Scientist: The target is an HxlR family transcriptional regulator from Streptomyces, possibly just one domain of it.
Target sequence: MVHRRHDPDVCGVTAAIAVIEGKWKTTLLWLLESGPHRPAALRRQVPGLTEKVLTVALREMEADGLVHREVHDVLPPKTVYSLTGFGRDLAEALGPLSDWGYRRLEKMTEAEAEAS
Starting nanobody, numbered straight along the chain: QVQLQESGGGLVQAGGSLRLSCAKSGRTRHLHTTGWFRQAPGKEREFVAAIFWRSGSTNYADSVKGRFTILRDKGMNTAYLQMNSLEPEDTAVYYCAATRMRTTDENLYAFWGQGTQVTVSS

A model of the two together, with the target as the first chain:
Amino acid sequence: MVHRRHDPDVCGVTAAIAVIEGKWKTTLLWLLESGPHRPAALRRQVPGLTEKVLTVALREMEADGLVHREVHDVLPPKTVYSLTGFGRDLAEALGPLSDWGYRRLEKMTEAEAEAS
Amino acid sequence: QVQLQESGGGLVQAGGSLRLSCAKSGRTRHLHTTGWFRQAPGKEREFVAAIFWRSGSTNYADSVKGRFTILRDKGMNTAYLQMNSLEPEDTAVYYCAATRMRTTDENLYAFWGQGTQVTVSS
Repeated sequence: MVHRRHDPDVCGVTAAIAVIEGKWKTTLLWLLESGPHRPAALRRQVPGLTEKVLTVALREMEADGLVHREVHDVLPPKTVYSLTGFGRDLAEALGPLSDWGYRRLEKMTEAEAEAS
Repeated sequence: QVQLQESGGGLVQAGGSLRLSCAKSGRTRHLHTTGWFRQAPGKEREFVAAIFWRSGSTNYADSVKGRFTILRDKGMNTAYLQMNSLEPEDTAVYYCAATRMRTTDENLYAFWGQGTQVTVSS
């Protein structure tokens, strides 16, 4: 028996937002578009991103099918993250939303200047 | 899936001008900032100029302000760096870079070109 009234997947937008929730996942997604990264490199590129927060974010993104984790067989083991094809599709799909977000920020800046 | 190709570098005498081009190809939709960085021999790479692609707003490093102009051609998906009043200190490899974020922080630029050499002789 399937109960659908609490299913977060009823709306495609709601389903998409669920996989990018949190402070850092969209930034990580877009940095990974350039190619594979080690976690240490991602930490250096994003001010304020702690190792604990990064590890949790990447693990969740892996569970959601957005990134692929590869462990290289060296000593010590070297972990590298890259986008899956599904992750790249999401990164592209977020472009128009990002455009809208920047237009929103411009409206806020104009409103603040007028109120001063 | 994004490729940036710089061109227009070369040798020029002090006081001269050059125009660099950065042609963007691939999945370039919604790249919000295109910028230029440069690296002189033995020095760290530094910011030169950036343009926010949607608004056309520009930012410049103090060392080039008034001499360099960043321009965009949205139809050709190309950024330009017009460099006037060149000085020997402007000698460097110039890199085009792009990001989906509105920023001048080089760490947040995901896509980079190979660089083009600019040499300014005295």
All the structures and binding effects we discuss are reasonable guesses computed by a structure prediction model, not measurements.

Scientist: The first candidate carries M101L, R102K and F111N, all in CDR3. In the starting design, Met101 rests against the target's Trp30, Arg102 lies on the target's Tyr102 and bonds to it through its backbone, and Phe111 covers the target's Glu33 and Ser34. If these swaps were made, would predicted binding suffer?

Colleague: Yes, it would suffer, and by a large margin in the prediction. The starting design stays the running best. The model doesn't settle on a trustworthy placement for this candidate, so there are no new contacts to read. F111N is the sharpest change in character, an aromatic ring traded for a small polar group, but with three swaps together the blame can't be assigned.

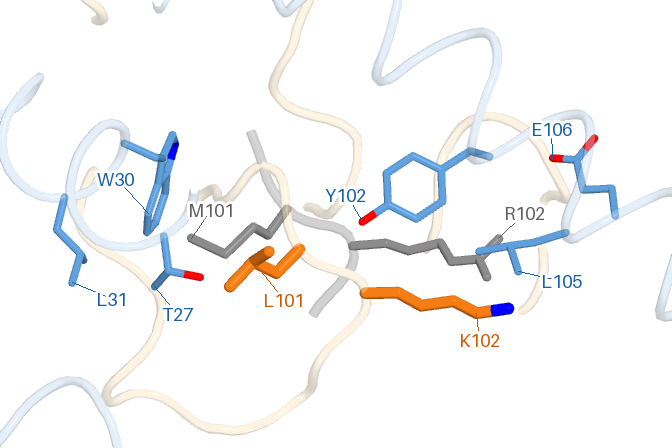
The M101L and R102K swaps, with old side chains in gray, new ones in orange and target residues in blue, including Trp30, Leu31 and Tyr102. Throughout, dashed lines are the polar contacts of just the one model drawn; the discussion ignores those that don't recur across predictions.

Scientist: Next, R54N in CDR2 with R102W in CDR3. Arg54 lies along the target's Arg103 and forms a salt bridge with its Glu106. Arg102 has the contacts with the target's Tyr102 we just described. What happens to predicted binding when the binder carries both?

Colleague: Binding probably stays level, so the running best is unchanged. Asn54 gives up the salt bridge but hydrogen-bonds to the target's Asp99. Trp102 still lies on the target's Tyr102 and keeps the backbone bond. Elsewhere, the binder's Phe52 gains contact with that tyrosine, while His32 loses some contact with Asp99. The likely reading is that the new contacts roughly pay for the lost charge pair.

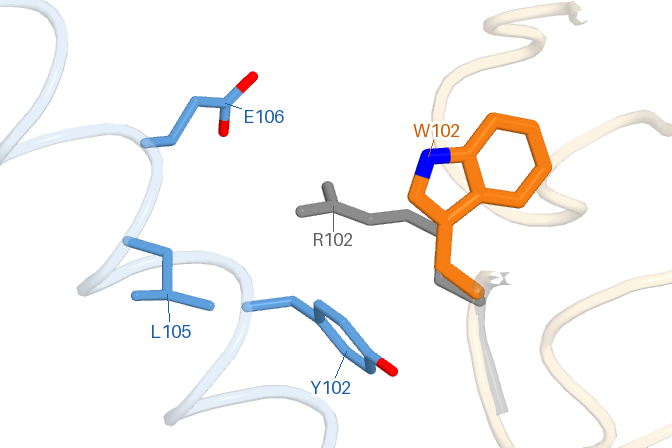
The R102W swap beside the target's Tyr102, Leu105 and Glu106.

Scientist: Now H30N, R100H and N107S. His30, in CDR1, sits against the target's Gly95, Pro96 and Asp99 and hydrogen-bonds to Asp99. Arg100 lies on Trp30 and Glu33 and makes salt bridges with Glu33 and Glu92. Asn107 touches Gln45 and bonds to it through its backbone. Is this set expected to increase affinity?

Colleague: No; a large decrease is expected, and the running best stays put. Again the model offers no reliable pose, so the fate of each contact is unknown. One plausible factor is charge: histidine is shorter than arginine and mostly neutral, a poorer partner for two glutamates. This candidate alone can't separate that from the other two swaps.

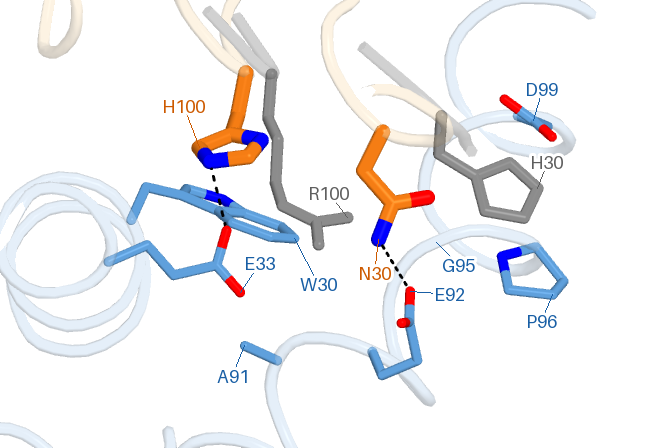
The R100H and H30N swaps near the target's Trp30, Glu33, Glu92, Gly95, Pro96 and Asp99.

Scientist: Then take R100H by itself, on the same running best. Arg100 starts with the same two salt bridges, to the target's Glu33 and Glu92. Does the single swap leave predicted affinity intact?

Colleague: No, affinity drops, and the predicted loss is large even with nothing else changed. The running best stands. The pose is too uncertain to show what His100 touches, but the loss fits the charge argument: this acidic patch seems to favor a full positive charge on a long side chain. It also means R100H could account for much of the previous candidate's loss, leaving H30N and N107S unjudged.

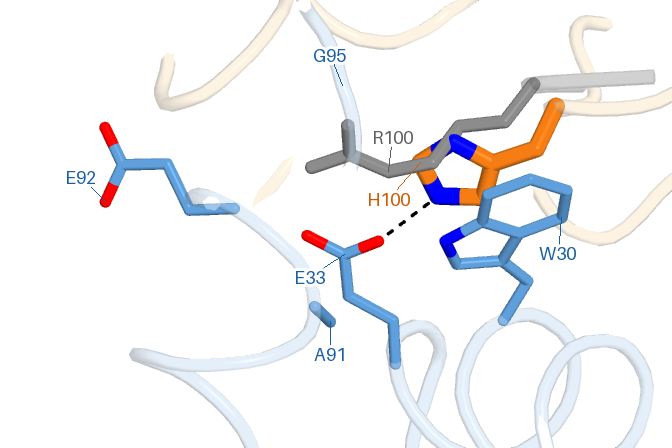
The single R100H swap near the target's Trp30, Glu33, Glu92 and Gly95.

Scientist: What about R100Y with M101I? Arg100 has its two glutamates, and Met101 has the target's Trp30. Does the pair compromise predicted binding relative to the running best?

Colleague: Yes, it compromises it, with another large predicted loss, so the running best remains. No dependable placement emerges here either. Tyrosine is big and aromatic but carries no positive charge to pair with Glu33 or Glu92, which probably matters. M101I came along with it, so its own effect is open.

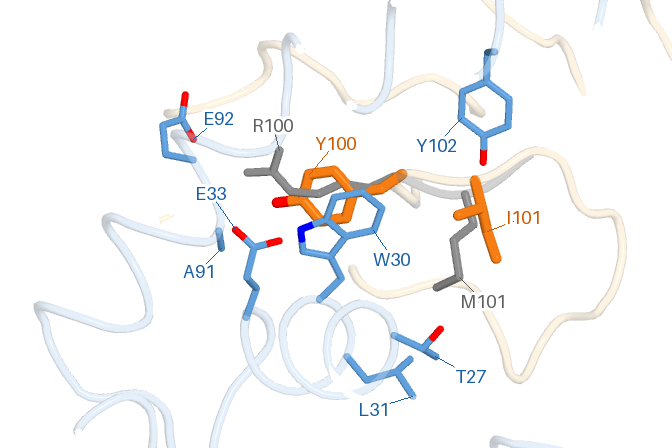
The R100Y and M101I swaps laid onto the earlier design's pose, near the target's Trp30, Leu31, Glu33 and Glu92.

Scientist: N107V is next, alone. Asn107 rests against the target's Gln45 and makes a backbone hydrogen bond to it. If this swap were made, would predicted binding suffer?

Colleague: Yes, it would plainly suffer, and the running best is kept. Val107 holds both the contact with Gln45 and the backbone bond. What disappears is nearby: the binder's Ala110 no longer makes its backbone bond to the target's Ser34. Valine's bulk may shift the loop slightly, though that is only an inference.

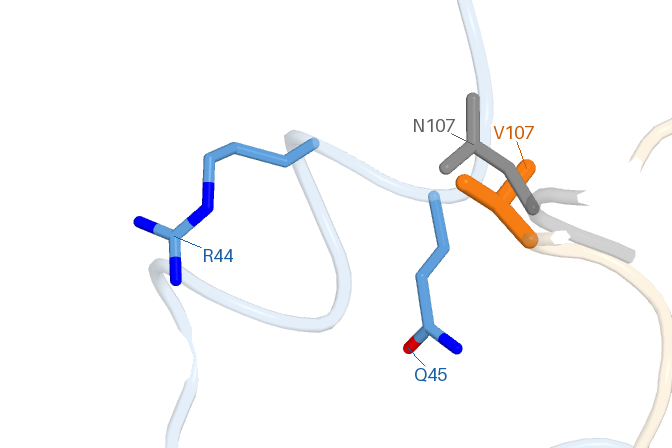
The N107V swap beside the target's Arg44 and Gln45.

Scientist: Now S55G with R102L. Ser55, in CDR2, only grazes the target's Glu106. Arg102 covers the target's Tyr102 and bonds to it through its backbone. What happens to predicted binding with both in place?

Colleague: Binding probably deteriorates, by a clear but not drastic step. The running best doesn't change. At the swapped positions little moves: Gly55 still grazes Glu106, and Leu102 keeps both contacts. Arg100 even gains a backbone bond to the target's Tyr102. But His30 loses contact with Asp99, and Asn107 loses its backbone bond to Gln45. Those losses may explain the drop, though not which swap caused them.

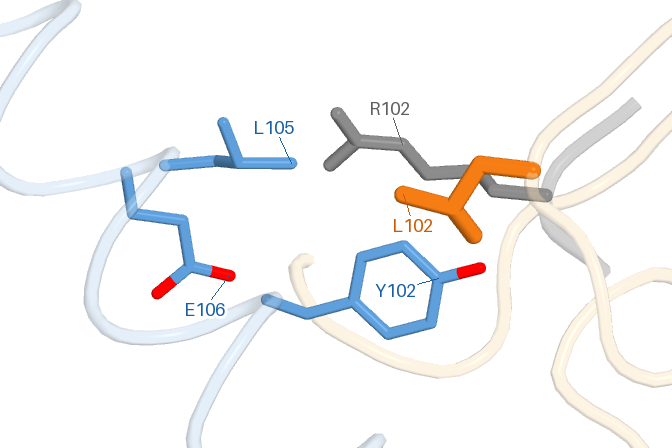
The R102L swap beside the target's Tyr102, Leu105 and Glu106.

Scientist: Consider M101I with Y109F. Met101 sits on the target's Trp30, while Tyr109 has no lasting contact with the target. Is an increase in predicted affinity expected?

Colleague: Yes, an increase is expected, and this candidate becomes the running best, carrying Ile101 and Phe109. Ile101 still rests on Trp30, and Phe109 still touches nothing on the target. Arg100 actually loses its salt bridge with Glu92. So the contacts don't explain the gain, and it can't be divided between the swaps. It does show that Ile101 can be tolerated, which makes R100Y the likelier culprit in the earlier pair.

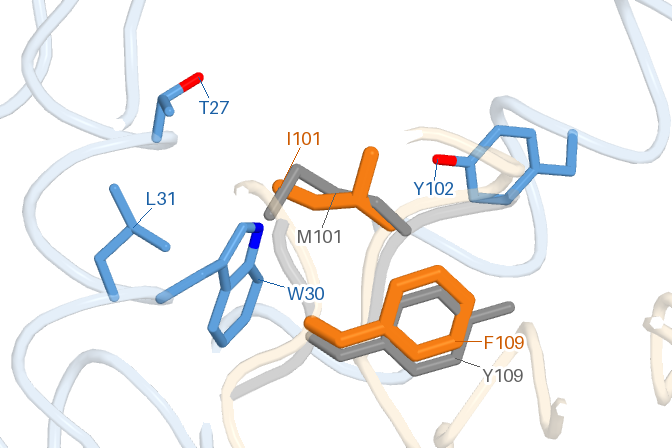
The M101I and Y109F swaps near the target's Thr27, Trp30, Leu31 and Tyr102.

Scientist: On that new running best, try R54S, I101F and R102N. Arg54 pairs with the target's Glu106 but also sits close to the like-charged Arg103. Ile101 rests on Trp30, and Arg102 on the target's Tyr102 with its backbone bond. Do these leave predicted affinity intact?

Colleague: No, affinity drops, with a large loss predicted, so the running best holds. Ser54 has no lasting contact with the target. Phe101 reaches both Thr27 and Trp30, and Asn102 keeps both of its predecessor's contacts. Losing Arg54's contacts may contribute, but R54N came without a loss earlier. The contacts don't account for a drop this large.

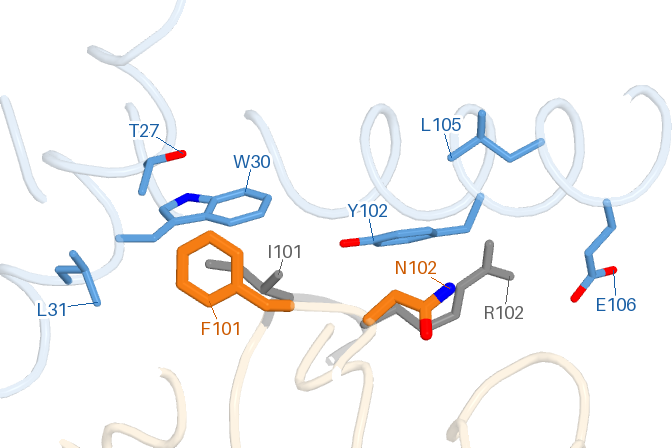
The I101F and R102N swaps near the target's Thr27, Trp30, Leu31, Tyr102 and Glu106.

Scientist: Back to position 107, with N107G alone. Asn107 touches the target's Gln45 with its side chain and bonds to it through its backbone. Does the swap compromise predicted binding relative to the running best?

Colleague: No, it's a predicted improvement, and Gly107 is carried forward in the new running best. The backbone bond to Gln45 survives, while the side-chain contact goes. As glycine has no side chain, the useful part of this position is probably its backbone. Set beside the loss with N107V, that suggests bulk here is no help.

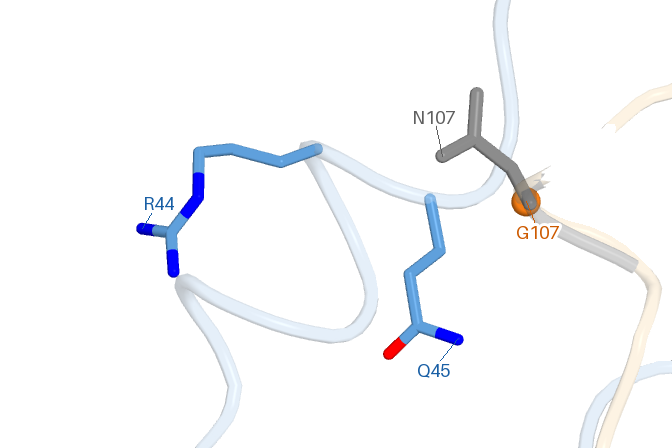
The N107G swap beside the target's Arg44 and Gln45.

Scientist: What about R27F in CDR1? Arg27 lies against the target's Glu92 and forms a salt bridge with it. If it were made, would predicted binding suffer?

Colleague: No, it would hold steady, so the running best keeps Arg27. Phe27 still lies against Glu92, without the salt bridge. Charge at this position therefore seems dispensable, perhaps because the aromatic ring's contact makes up for it.

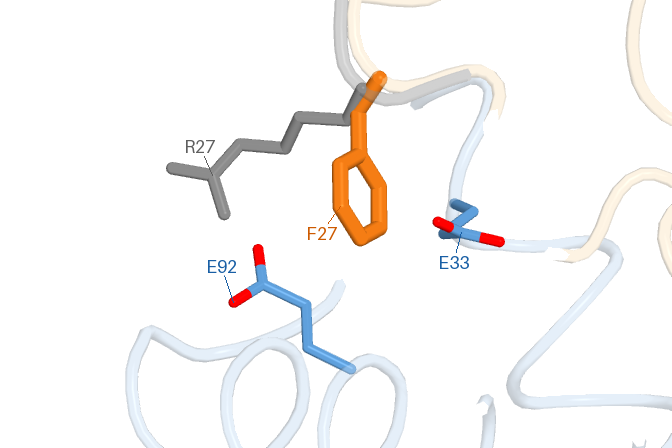
The R27F swap near the target's Glu33 and Glu92.

Scientist: Now R27W, R54L and D105V together. Arg27 has its salt bridge with Glu92. Arg54 has one with Glu106 while crowding the target's Arg103. Asp105, in CDR3, only brushes Gln45 and Pro47. What happens to predicted binding?

Colleague: Binding probably improves, and all three swaps join the running best. Trp27 stays against Glu92 without a salt bridge. Leu54 touches Asp99, Arg103, Glu106 and the target's Tyr102 only lightly. Val105 now sits firmly on Pro47, a sensible match of two nonpolar side chains. That may be part of the gain, but the three swaps weren't separated.

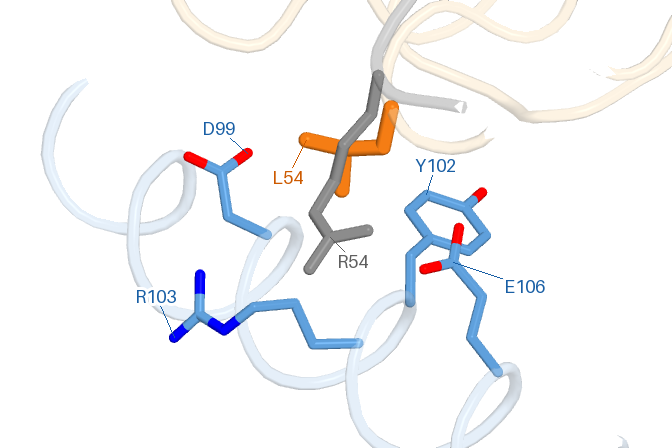
The R54L swap near the target's Asp99, Tyr102, Arg103 and Glu106.

Scientist: Next, H30L with S55Y. His30's side chain hydrogen-bonds to Asp99 and to the backbone of Gly95, and it also touches Pro96. Ser55 grazes Glu106. Is an increase in predicted affinity expected?

Colleague: No; a large decrease is expected, and the running best stays. Leu30 keeps contact with Gly95 and Pro96 but loses Asp99 and both hydrogen bonds. Tyr55 gains fuller contact with Glu106, and the binder's Ala110 now touches Leu31. Leucine's side chain can't hydrogen-bond, which probably costs more than those contacts return, although S55Y may share the blame.

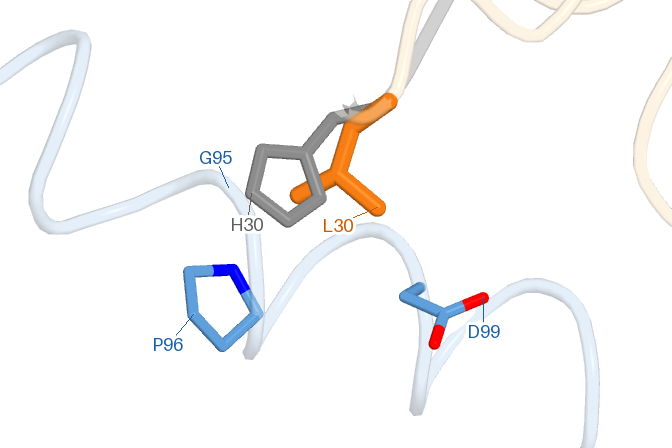
The H30L swap near the target's Gly95, Pro96 and Asp99.

Scientist: Then W27H, R102V and A110Y. Trp27 lies against Glu92, Arg102 has its usual hold on the target's Tyr102, and Ala110 makes a backbone bond to Ser34. Do these swaps leave predicted affinity intact?

Colleague: No, affinity drops, again by a large predicted margin. The running best is retained. His27 only skims Glu92, while Val102 keeps both contacts. Tyr110 spreads over Trp30, Leu31 and Ser34 but loses the backbone bond. Nearby, Ile101 lets go of Thr27, and the binder's Leu108 lets go of Val46. The large Tyr110 may be pushing the loop out of place, though the other swaps could contribute.

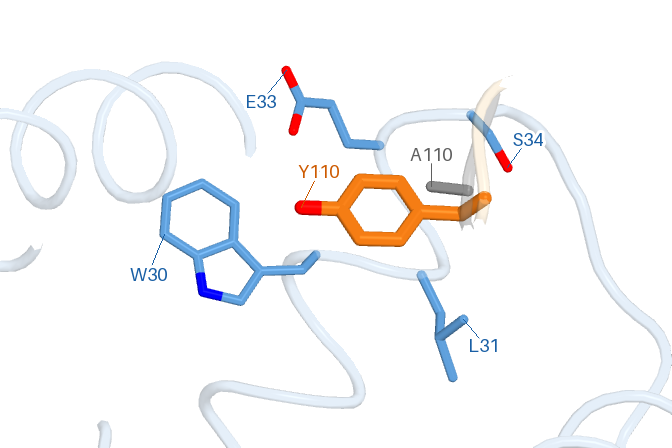
The A110Y swap near the target's Trp30, Leu31, Glu33 and Ser34.

Scientist: A milder change at 110, then: A110V with F111W. Ala110 has its backbone bond to Ser34, and Phe111 covers Glu33 and Ser34. Does the pair compromise predicted binding relative to the running best?

Colleague: Yes, it compromises it, plainly though not drastically, so the running best stays. Val110 touches Leu31 and Ser34 but loses the backbone bond. Trp111 covers the same two residues as Phe111 did. The lost bond at 110 is the likelier cause, without ruling out the bulkier tryptophan.

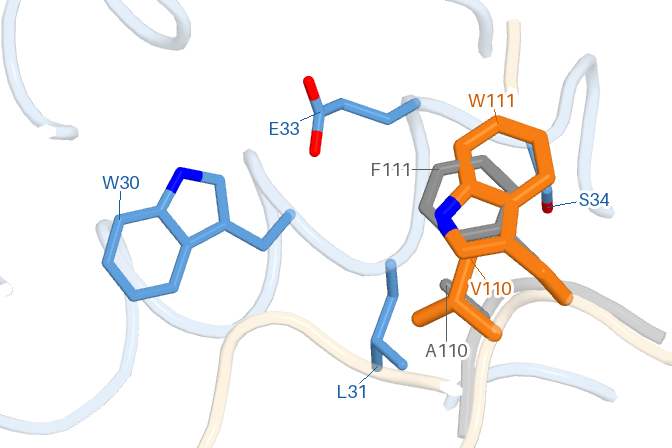
The A110V and F111W swaps near the target's Trp30, Leu31, Glu33 and Ser34.

Scientist: And R102N with F111L? Arg102 lies on the target's Tyr102 and bonds through its backbone; Phe111 covers Glu33 and Ser34. If both were made, would predicted binding suffer?

Colleague: Yes, it would suffer badly in the prediction, and the running best is unchanged. Asn102 keeps both contacts, but Leu111 has no lasting contact with the target. Losing the broad aromatic ring at 111 is the likelier reason, though R102N can't be cleared.

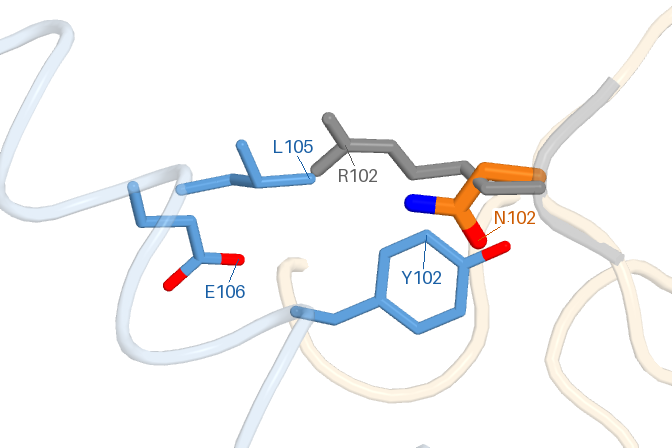
The R102N swap beside the target's Tyr102, Leu105 and Glu106.

Scientist: Now S55K, I101T and R102W. Ser55 grazes Glu106, Ile101 sits on Thr27 and Trp30, and Arg102 on the target's Tyr102. What happens to predicted binding?

Colleague: Binding probably deteriorates, by a plain margin, so the running best stands. Lys55 settles against Glu106, and Trp102 keeps both of the old contacts. Thr101, though, only skims Trp30 and the target's Tyr102. Threonine is smaller and more polar than isoleucine, so weaker cover over Trp30 is a reasonable explanation, but not an isolated one.

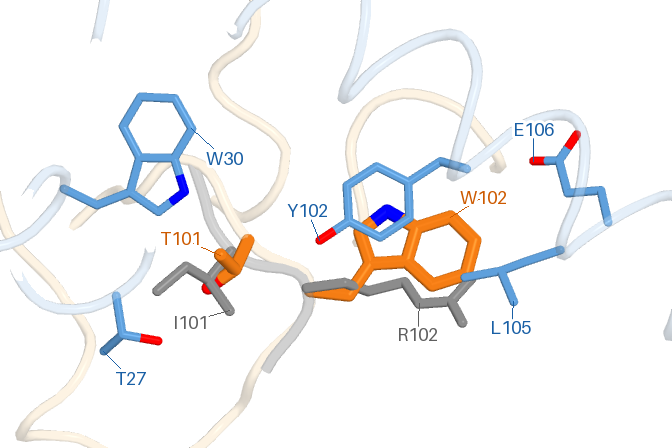
The R102W and I101T swaps near the target's Thr27, Trp30, Tyr102 and Glu106.

Scientist: So which design comes out on top?

Colleague: The running best that gained R27W, R54L and D105V, on top of M101I, Y109F and N107G. It is predicted to bind far better than the starting design.
Final nanobody sequence: QVQLQESGGGLVQAGGSLRLSCAKSGWTRHLHTTGWFRQAPGKEREFVAAIFWLSGSTNYADSVKGRFTILRDKGMNTAYLQMNSLEPEDTAVYYCAATRIRTTVEGLFAFWGQGTQVTVSS

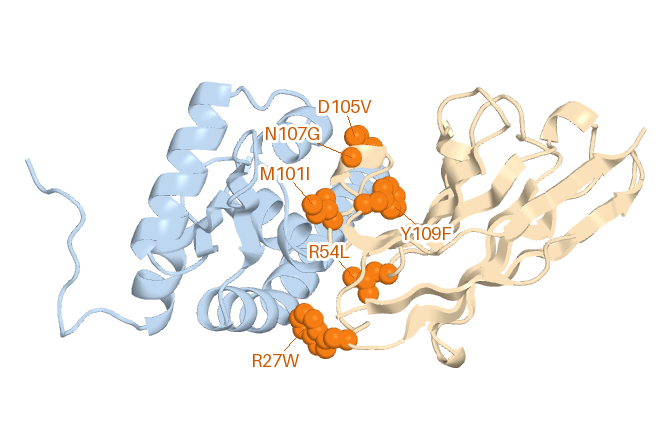
The whole final complex, with the target in pale blue, the binder in pale orange and the side chains that differ from the start as orange spheres.

Scientist: What, then, does this target want from a binder?

Colleague: Above all, the predictions favor a long, positively charged side chain at 100, facing Glu33. Arginine is the clearest case, since R100H alone brings a large predicted loss. At 30, they favor a side chain that can hydrogen-bond to Asp99 and the backbone of Gly95, as histidine does; the evidence against leucine comes from a paired swap. His32 also bonds to Asp99, but it was never varied.

Scientist: And the rest of CDR3?

Colleague: Keep 107 small: glycine is favored over asparagine, and valine is disfavored, each tested alone. Alanine at 110 keeps a backbone bond to Ser34 that both larger replacements lose. At 111, a broad aromatic such as phenylalanine covers Glu33 and Ser34. At 101, isoleucine suits Trp30; threonine and phenylalanine appear only in losing combinations. Valine at 105 matches Pro47.

Scientist: Where is there more freedom?

Colleague: At 27, an aromatic can replace arginine against Glu92. At 54, the salt bridge with Glu106 looks dispensable. Position 102 holds the target's Tyr102 with every side chain whose pose could be read, yet R102N sits in two large losses, so arginine remains the cautious choice. What to avoid is losing the charge at 100, adding bulk at 107 or 110, and trusting contacts alone: some candidates keep most of theirs and are still predicted to bind worse.